The starting design is a 115-residue nanobody (VHH) that lies against a largely helical surface of its target, a bacterial tetratricopeptide repeat protein.

Target sequence: MALLLSSCALPKIVVMEDKLTAEQHNDLGFVYEQKGIFDFAEKEYLLAVNKRKDWHVPYFNLGNLAFKMGDYKKSENFFRAALNYDPNNSDVMNNLANALLMQQRHREARQMIEQALRIKNKEEYLDTLGTIQKSENSAPH

Starting nanobody: QVQLVESGGGLVQAGGSLRLSCAASGFTSRIVLMAWYRQAPGKEREWVAAIFVGDDTAKYADSVKGRFTISRDNAKNTVYLQMNSLKPEDTAVYYCYVLSDESYWGQGTQVTVSA

A model of the two together, with the target as the first chain:
Amino acid sequence: MALLLSSCALPKIVVMEDKLTAEQHNDLGFVYEQKGIFDFAEKEYLLAVNKRKDWHVPYFNLGNLAFKMGDYKKSENFFRAALNYDPNNSDVMNNLANALLMQQRHREARQMIEQALRIKNKEEYLDTLGTIQKSENSAPH
Amino acid sequence: QVQLVESGGGLVQAGGSLRLSCAASGFTSRIVLMAWYRQAPGKEREWVAAIFVGDDTAKYADSVKGRFTISRDNAKNTVYLQMNSLKPEDTAVYYCYVLSDESYWGQGTQVTVSA
Repeated sequence: MALLLSSCALPKIVVMEDKLTAEQHNDLGFVYEQKGIFDFAEKEYLLAVNKRKDWHVPYFNLGNLAFKMGDYKKSENFFRAALNYDPNNSDVMNNLANALLMQQRHREARQMIEQALRIKNKEEYLDTLGTIQKSENSAPH
Repeated sequence: QVQLVESGGGLVQAGGSLRLSCAASGFTSRIVLMAWYRQAPGKEREWVAAIFVGDDTAKYADSVKGRFTISRDNAKNTVYLQMNSLKPEDTAVYYCYVLSDESYWGQGTQVTVSA
């Protein structure tokens, strides 16, 4: 008994190893988010990012989660990270525009939603543009 | 120099029709889409209808589907909004919008629908 234990450290790495994939962590993040357990949602999305750093989806989800929590600067940072790995994703651009709008950065928000509209004809983007235009308090001359 | 000139607004009774026009001139860049927005007093500016120039796909807000039709005349670079079965809640300033190299907005034309 003692001879076997003297050569055998506890296999702490195997017991503590995270066996879930990036995709499984992201799916868990979404489940927690839908349940309103935002701290656990964020943790799972960050684990997804750590497993697969060049995948835009968990960055996008983190951006949306931060937006729901009212942290618009954090939201913006995550959406920009998502665009770094998926530069033509017009849905990310739309949500980034909303995060910029909530920070009262109207010109930047308008430029971002215009870029989304150049990529895809989506009704949601037209709504976002209208909201930004109202906030600018500008009437066209 | 870019100009958007709206016309066709006015006073009409409920159930009536109006046709709005927006003549676009001075564009040197490709036009991506043309649209109509509206803003009622005390409300947010909202899109009403859009037409994407590349494929002429038209989109409508739910509140106007089946009553309004967006169209354009490519030769005149003009966008139209045919408004049928008008309701008092359609009362607003209607704005022409064009996306090209930048966003361009018309000055707006008043539509008033009385009971």

All structures and outcomes here are computed rather than measured, with each edit's effect inferred from a prediction of the interface. Numbering runs sequentially along each chain, without an antibody scheme. Every residue named from 110 upward belongs to the target, and all lower numbers belong to the binder.

The binder's CDR3 loop meets target Glu114, Leu117, Arg118 and Leu129. CDR1 also rests on Leu117 and Arg118, while CDR2 covers Asn121, Glu123 and Leu126. Framework residues Tyr37, Glu44, Arg45, Trp47 and Trp105 extend the interface along the target's helical stretch from Glu123 to Lys134. Each round edits the incumbent, meaning the best design so far, and is judged against it.

## Round 1

Binder Leu99 lies against target Glu114, Leu117 and Arg118, and Ser103 hydrogen-bonds to Glu114 through both backbone and side chain. Is predicted binding up, down or flat after L99R+S103K?

Prediction: Down, by a wide margin. The variant cannot be placed reliably on the target, so its contacts are unknown. Positive charges might seem suited to Glu114, but Arg99 would also bring charge close to Arg118 and nonpolar Leu117.

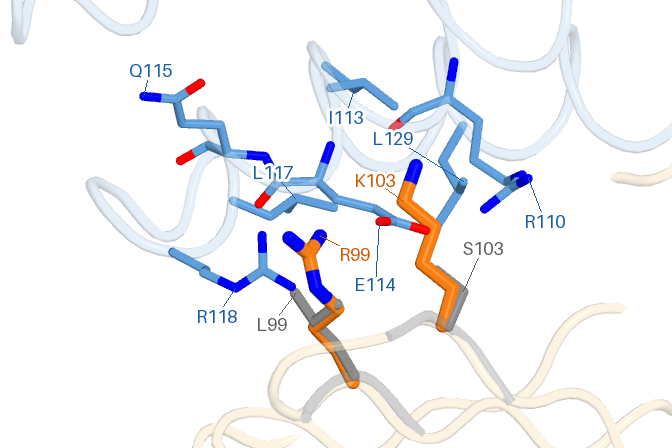
L99R+S103K overlaid on the incumbent's pose near target Glu114, Leu117 and Arg118, with old side chains gray, new ones orange and target residues blue. Throughout, dashed lines are the polar contacts of just the one model drawn; some don't hold up in repeat predictions, and the text doesn't count them.

## Round 2

L99V+S103A shortens the leucine beside target Glu114, Leu117 and Arg118 and removes the serine hydroxyl that bonds to Glu114. What happens to modelled affinity?

Prediction: It falls steeply, and no dependable binding arrangement emerges. Valine is nonpolar like leucine but may lack the reach, although its effect cannot be separated from the alanine's.

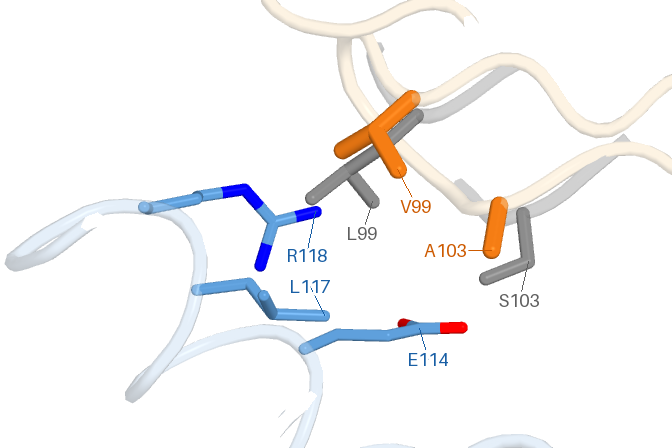
L99V+S103A on the incumbent's pose, beside target Glu114, Leu117 and Arg118.

## Round 3

Binder Leu33 touches target Leu117, and Ala50 touches Leu126. Is L33K+A50L expected to weaken or strengthen the binder's grip?

Prediction: Weaken it greatly, leaving the new contacts uncertain. Lysine may be costly to bury against a leucine, and the larger side chain at 50 may crowd Leu126. Either could account for the loss.

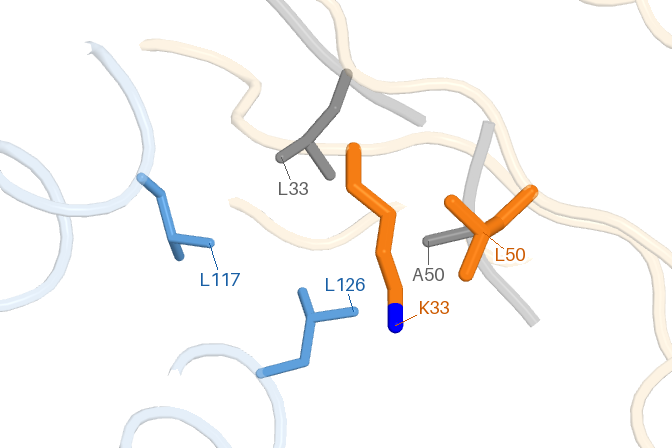
L33K+A50L with target Leu117 and Leu126.

## Round 4

L99Y puts an aromatic ring where leucine meets target Glu114, Leu117 and Arg118. Does it leave computed affinity intact?

Prediction: No, affinity drops sharply, and the binder's position becomes unclear. Because this edit comes alone, the loss belongs to position 99. Tyrosine's broad, rigid ring probably fits poorly in the space that leucine fills.

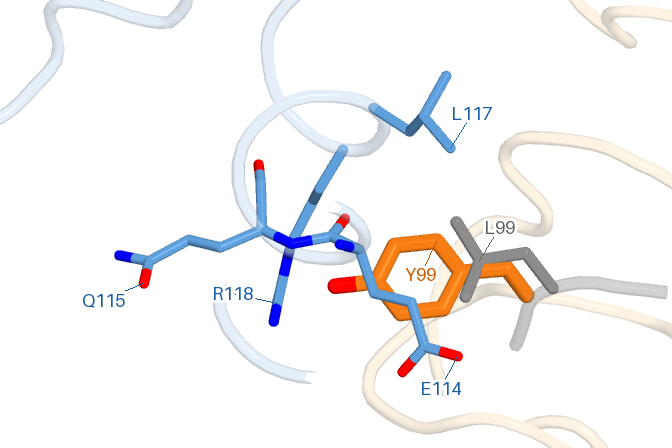
L99Y among target Glu114, Gln115, Leu117 and Arg118.

## Round 5

Binder Thr57, in CDR2, only grazes target Asn121, whereas Leu99 sits against Glu114, Leu117 and Arg118. How does predicted affinity change with T57A+L99K?

Prediction: It falls a long way, with no trustworthy picture of the complex. Lysine is the likelier cause, since it puts charge into a nonpolar contact, but the alanine may contribute.

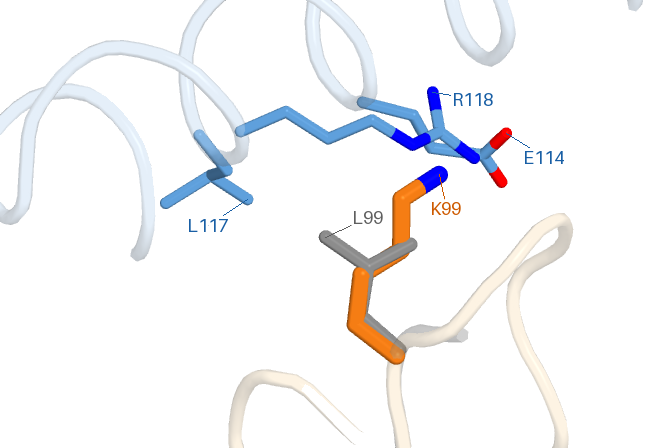
L99K superimposed on the incumbent's pose, with target Glu114, Leu117 and Arg118.

## Round 6

Binder Lys59 lies along target Asn121 and Glu123, and Tyr97 rests on Leu129. Does K59N+Y97F improve modelled binding?

Prediction: No, it is a large regression, and the contacts are unresolved. Asparagine gives up length and a positive charge near acidic Glu123, while phenylalanine gives up a hydroxyl. Either loss could matter.

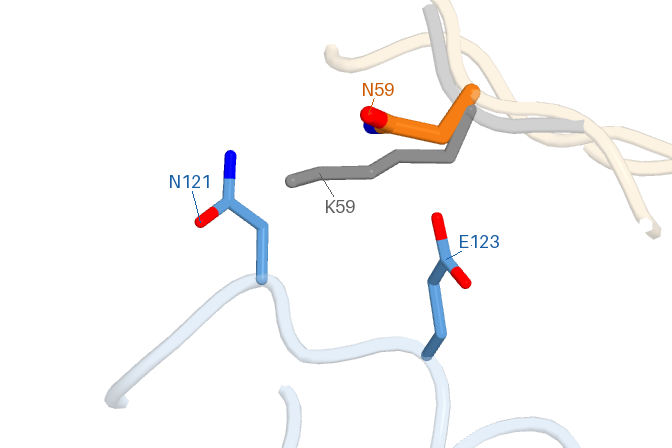
K59N on the incumbent's pose, next to target Asn121 and Glu123.

## Round 7

In the binder's CDR2, Ala50 contacts target Leu126 and Phe52 contacts Asn121. Up, down or flat: where does predicted binding go after A50Q+F52Y?

Prediction: Far down, with no convincing placement. Glutamine may be too large for alanine's spot, as leucine may be in round 3, but neither edit at 50 is tested alone.

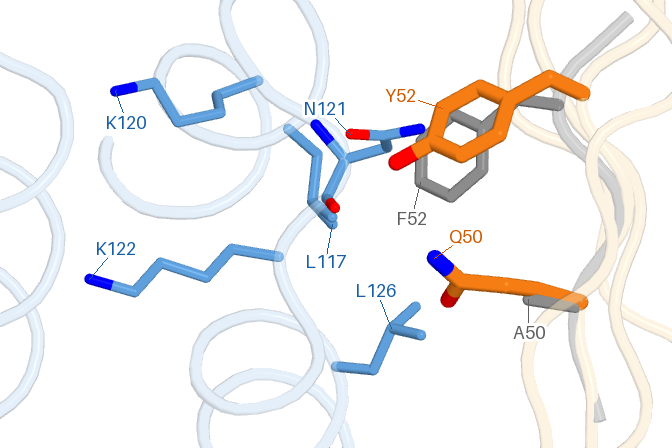
A50Q+F52Y laid over the incumbent's pose near target Leu117, Asn121 and Leu126.

## Round 8

L99Q swaps the leucine contacting target Glu114, Leu117 and Arg118 for an uncharged polar side chain. What happens to computed affinity?

Prediction: It falls clearly, though less than with tyrosine, and the starting design remains the incumbent. The bound geometry is again uncertain. Flexible glutamine may be easier to accommodate than a ring while still lacking leucine's nonpolar surface.

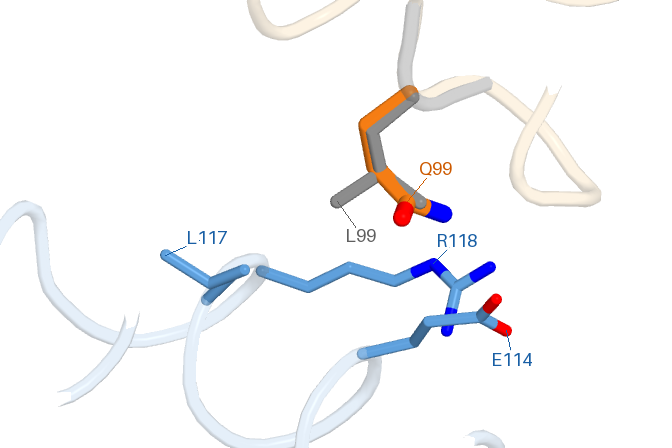
L99Q on the incumbent's pose, facing target Glu114, Leu117 and Arg118.

## Round 9

Binder Ser103 uses both its hydroxyl and its backbone to hydrogen-bond with target Glu114. Does S103G weaken or strengthen the modelled grip?

Prediction: It strengthens it, and S103G is carried forward in a new incumbent. Gly103 keeps the backbone bond to Glu114 and adds one to target Arg110, while binder Tyr97 gains a hydrogen bond to Glu114. Glycine's small size and flexibility may let CDR3 settle so that the tyrosine takes over from the lost hydroxyl.

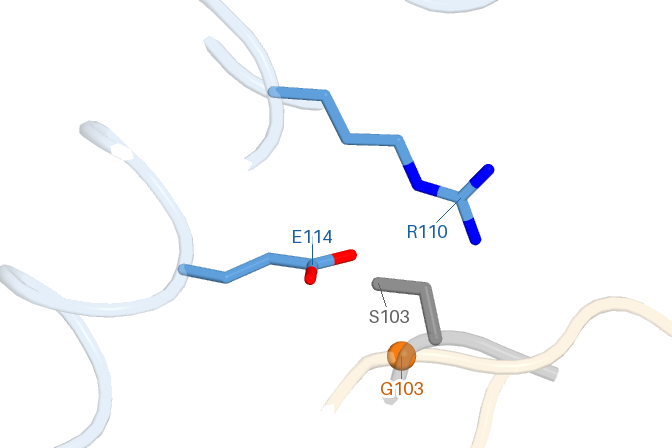
S103G with target Arg110 and Glu114.

## Round 10

Binder Tyr97 now bonds to target Glu114 as well as resting on Leu129. Does Y97I leave predicted affinity intact?

Prediction: No, it drops heavily, and the binder finds no clear seat. Isoleucine could offer Leu129 a nonpolar partner, but it has neither the ring's reach nor a hydroxyl for Glu114, which plausibly explains the loss.

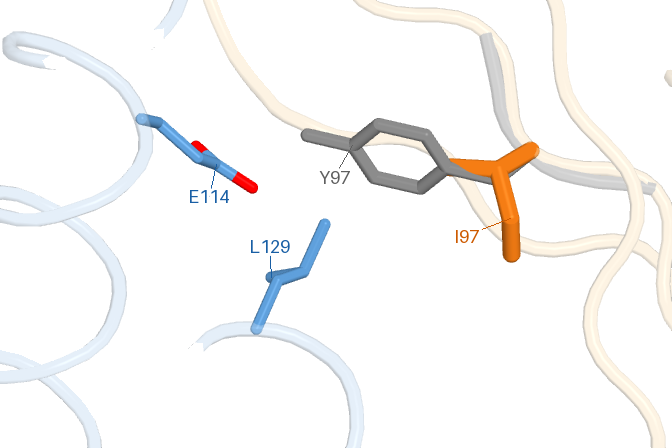
Y97I overlaid on the incumbent's pose by target Glu114 and Leu129.

## Round 11

Binder Tyr97 links target Glu114 and Leu129, while Asp101 only brushes Arg118 in this incumbent. What change in computed affinity follows Y97S+D101N?

Prediction: A large fall, with no reliable contacts to inspect. Serine keeps a hydroxyl but is probably too short to do tyrosine's job. Losing the negative charge near Arg118 could add to the cost.

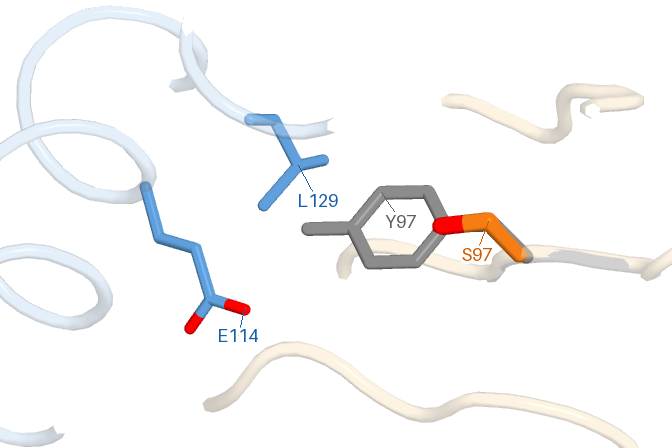
Y97S on the incumbent's pose, with target Glu114 and Leu129.

## Round 12

Binder Leu33, in CDR1, leans on target Leu117. Is L33F an improvement in predicted binding?

Prediction: No, a severe regression, and the complex is poorly defined. Both side chains are hydrophobic, so this single edit suggests that size and shape matter here too.

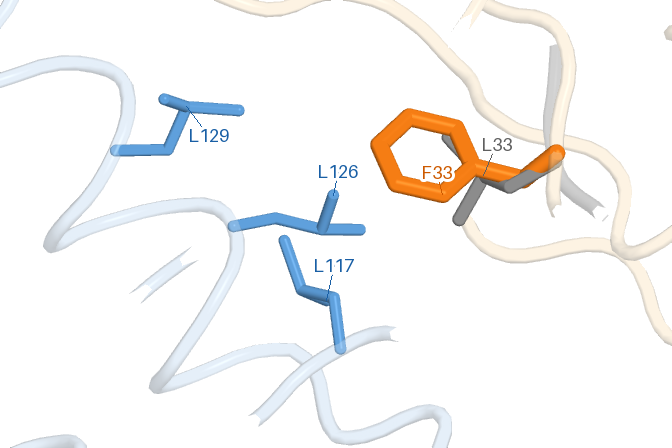
L33F near target Leu117, Leu126 and Leu129.

## Round 13

L33Y+F52H replaces the leucine on target Leu117 and the phenylalanine on Asn121. Is modelled binding up, down or flat?

Prediction: Sharply down, with the binder's placement in doubt. The result agrees with round 12 in suggesting that a ring fits badly at 33, though the smaller, more polar histidine at 52 may share the blame.

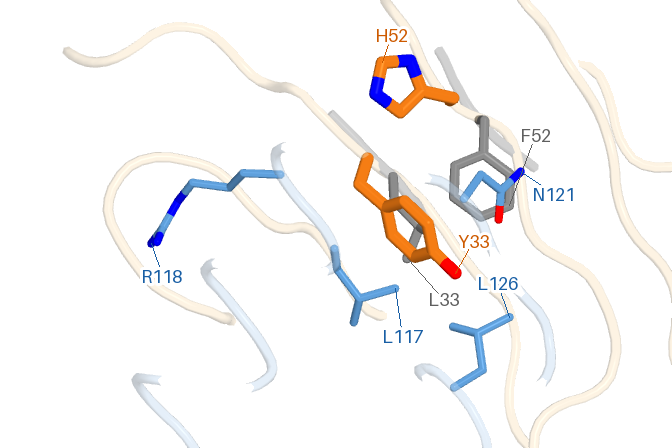
L33Y+F52H with target Leu117, Arg118, Asn121 and Leu126.

## Round 14

Binder Leu99 still contacts target Glu114, Leu117 and Arg118, and the Gly103 backbone bonds to Arg110 and Glu114. What happens to expected affinity when L99I+G103Q is introduced?

Prediction: It falls greatly, and no well-defined interface results. Isoleucine matches leucine's size but branches nearer the backbone, and glutamine removes glycine's freedom. Either might disturb the way CDR3 sits.

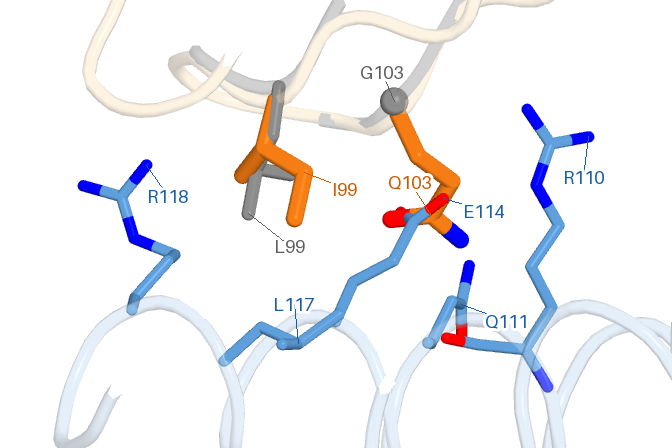
L99I+G103Q superimposed on the incumbent's pose near target Arg110, Glu114, Leu117 and Arg118.

## Round 15

In CDR1, binder Arg30 has no lasting contact with the target, while Val32 lies against target Arg118. Does R30P+V32D weaken or strengthen the predicted grip?

Prediction: It strengthens it, and both edits join S103G in the incumbent. Pro30 likewise makes no consistent contact, and Asp32 only skims Arg118, so the contacts do not explain the gain. Attraction between aspartate and arginine, or stiffening of the loop by proline, may help.

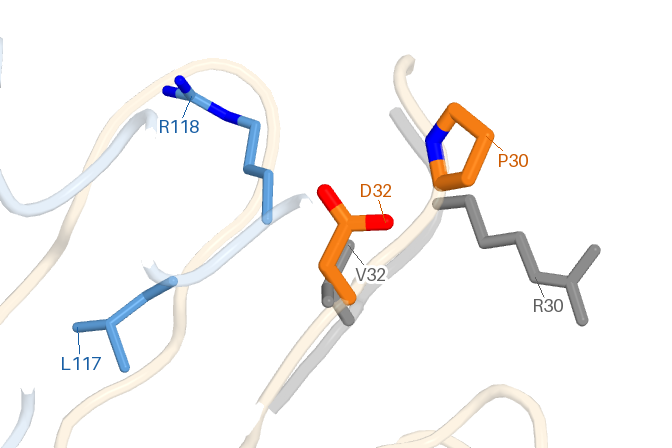
R30P+V32D with target Leu117 and Arg118.

## Round 16

Binder Leu33 touches target Leu117, and the Asp101 backbone now hydrogen-bonds to Arg118. Does computed affinity survive L33K+D101S intact?

Prediction: No, it drops steeply, and the variant cannot be positioned with confidence. As in round 3, lysine beside nonpolar Leu117 is a reasonable suspect, although both rounds include a second edit.

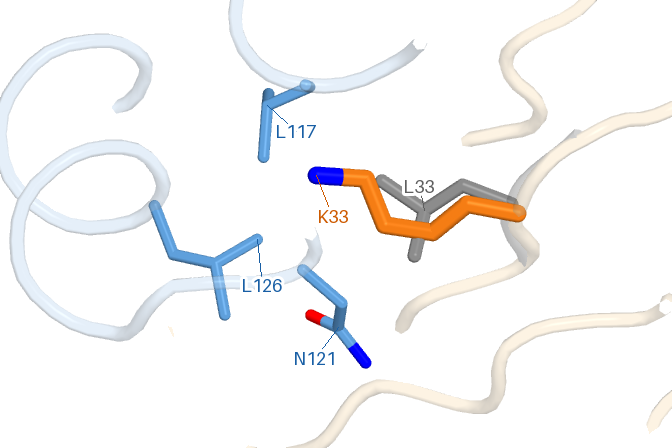
L33K on the incumbent's pose, near target Leu117, Asn121 and Leu126.

## Round 17

Binder Phe52 rests on Asn121 in a target loop, and Ala58 makes no steady contact. How does predicted affinity respond to F52W+A58K?

Prediction: It rises, and both edits are kept. Trp52 lies against target Asn121 and Leu126 and hydrogen-bonds to Asn121 and the Leu117 backbone. Binder Asp55 and Thr57 also gain hydrogen bonds to Asn121, while Leu99 loses its contact with Leu117. Lys58 has no regular target partner, so tryptophan's larger ring and NH donor are the likelier source of the gain, though F52W is not tested alone.

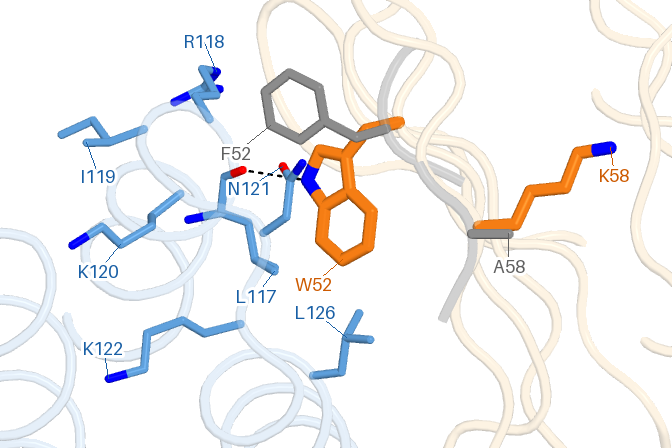
F52W+A58K with target Leu117 through Lys122 and Leu126.

## The resulting design

The best design overall is the round 17 variant, carrying R30P+V32D+F52W+A58K+S103G. Its predicted binding is far better than the starting design's, and confidence in its modelled interface is moderate.

Final sequence: QVQLVESGGGLVQAGGSLRLSCAASGFTSPIDLMAWYRQAPGKEREWVAAIWVGDDTKKYADSVKGRFTISRDNAKNTVYLQMNSLKPEDTAVYYCYVLSDEGYWGQGTQVTVSA

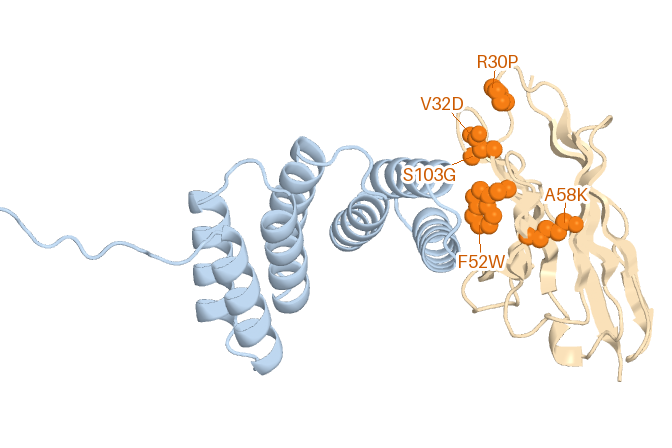
The whole final complex, with the target pale blue, the binder pale orange and side chains that differ from the start as orange spheres.

## What this target wants

The predictions favor closely fitted nonpolar side chains around target Leu117 and Leu126: leucine at binder positions 33 and 99 and, on evidence from paired edits only, a small alanine at 50. Near target Glu114 they favor Tyr97, which supplies a hydrogen bond while covering Leu129, and Gly103, which bonds through its backbone.

At target Asn121, the favored arrangement is a large ring with a hydrogen-bond donor, Trp52, supported by Asp55, Thr57 and Lys59. Target Arg118 takes backbone bonds from Ser100 and Asp101 and, in the final model, a salt bridge from Asp32. Trp52 and Asp32 each arrive with a companion edit, so their individual value is inferred. Framework residues Tyr37, Glu44, Arg45, Trp47 and Trp105 carry the rest of the interface, with no alternatives tested.

The predictions argue against aromatic rings at 33 or 99, glutamine at 99 and shorter side chains at 97. Less directly, they disfavor positive charge at 33 or 99, extra bulk at 50, and even valine or isoleucine in place of Leu99.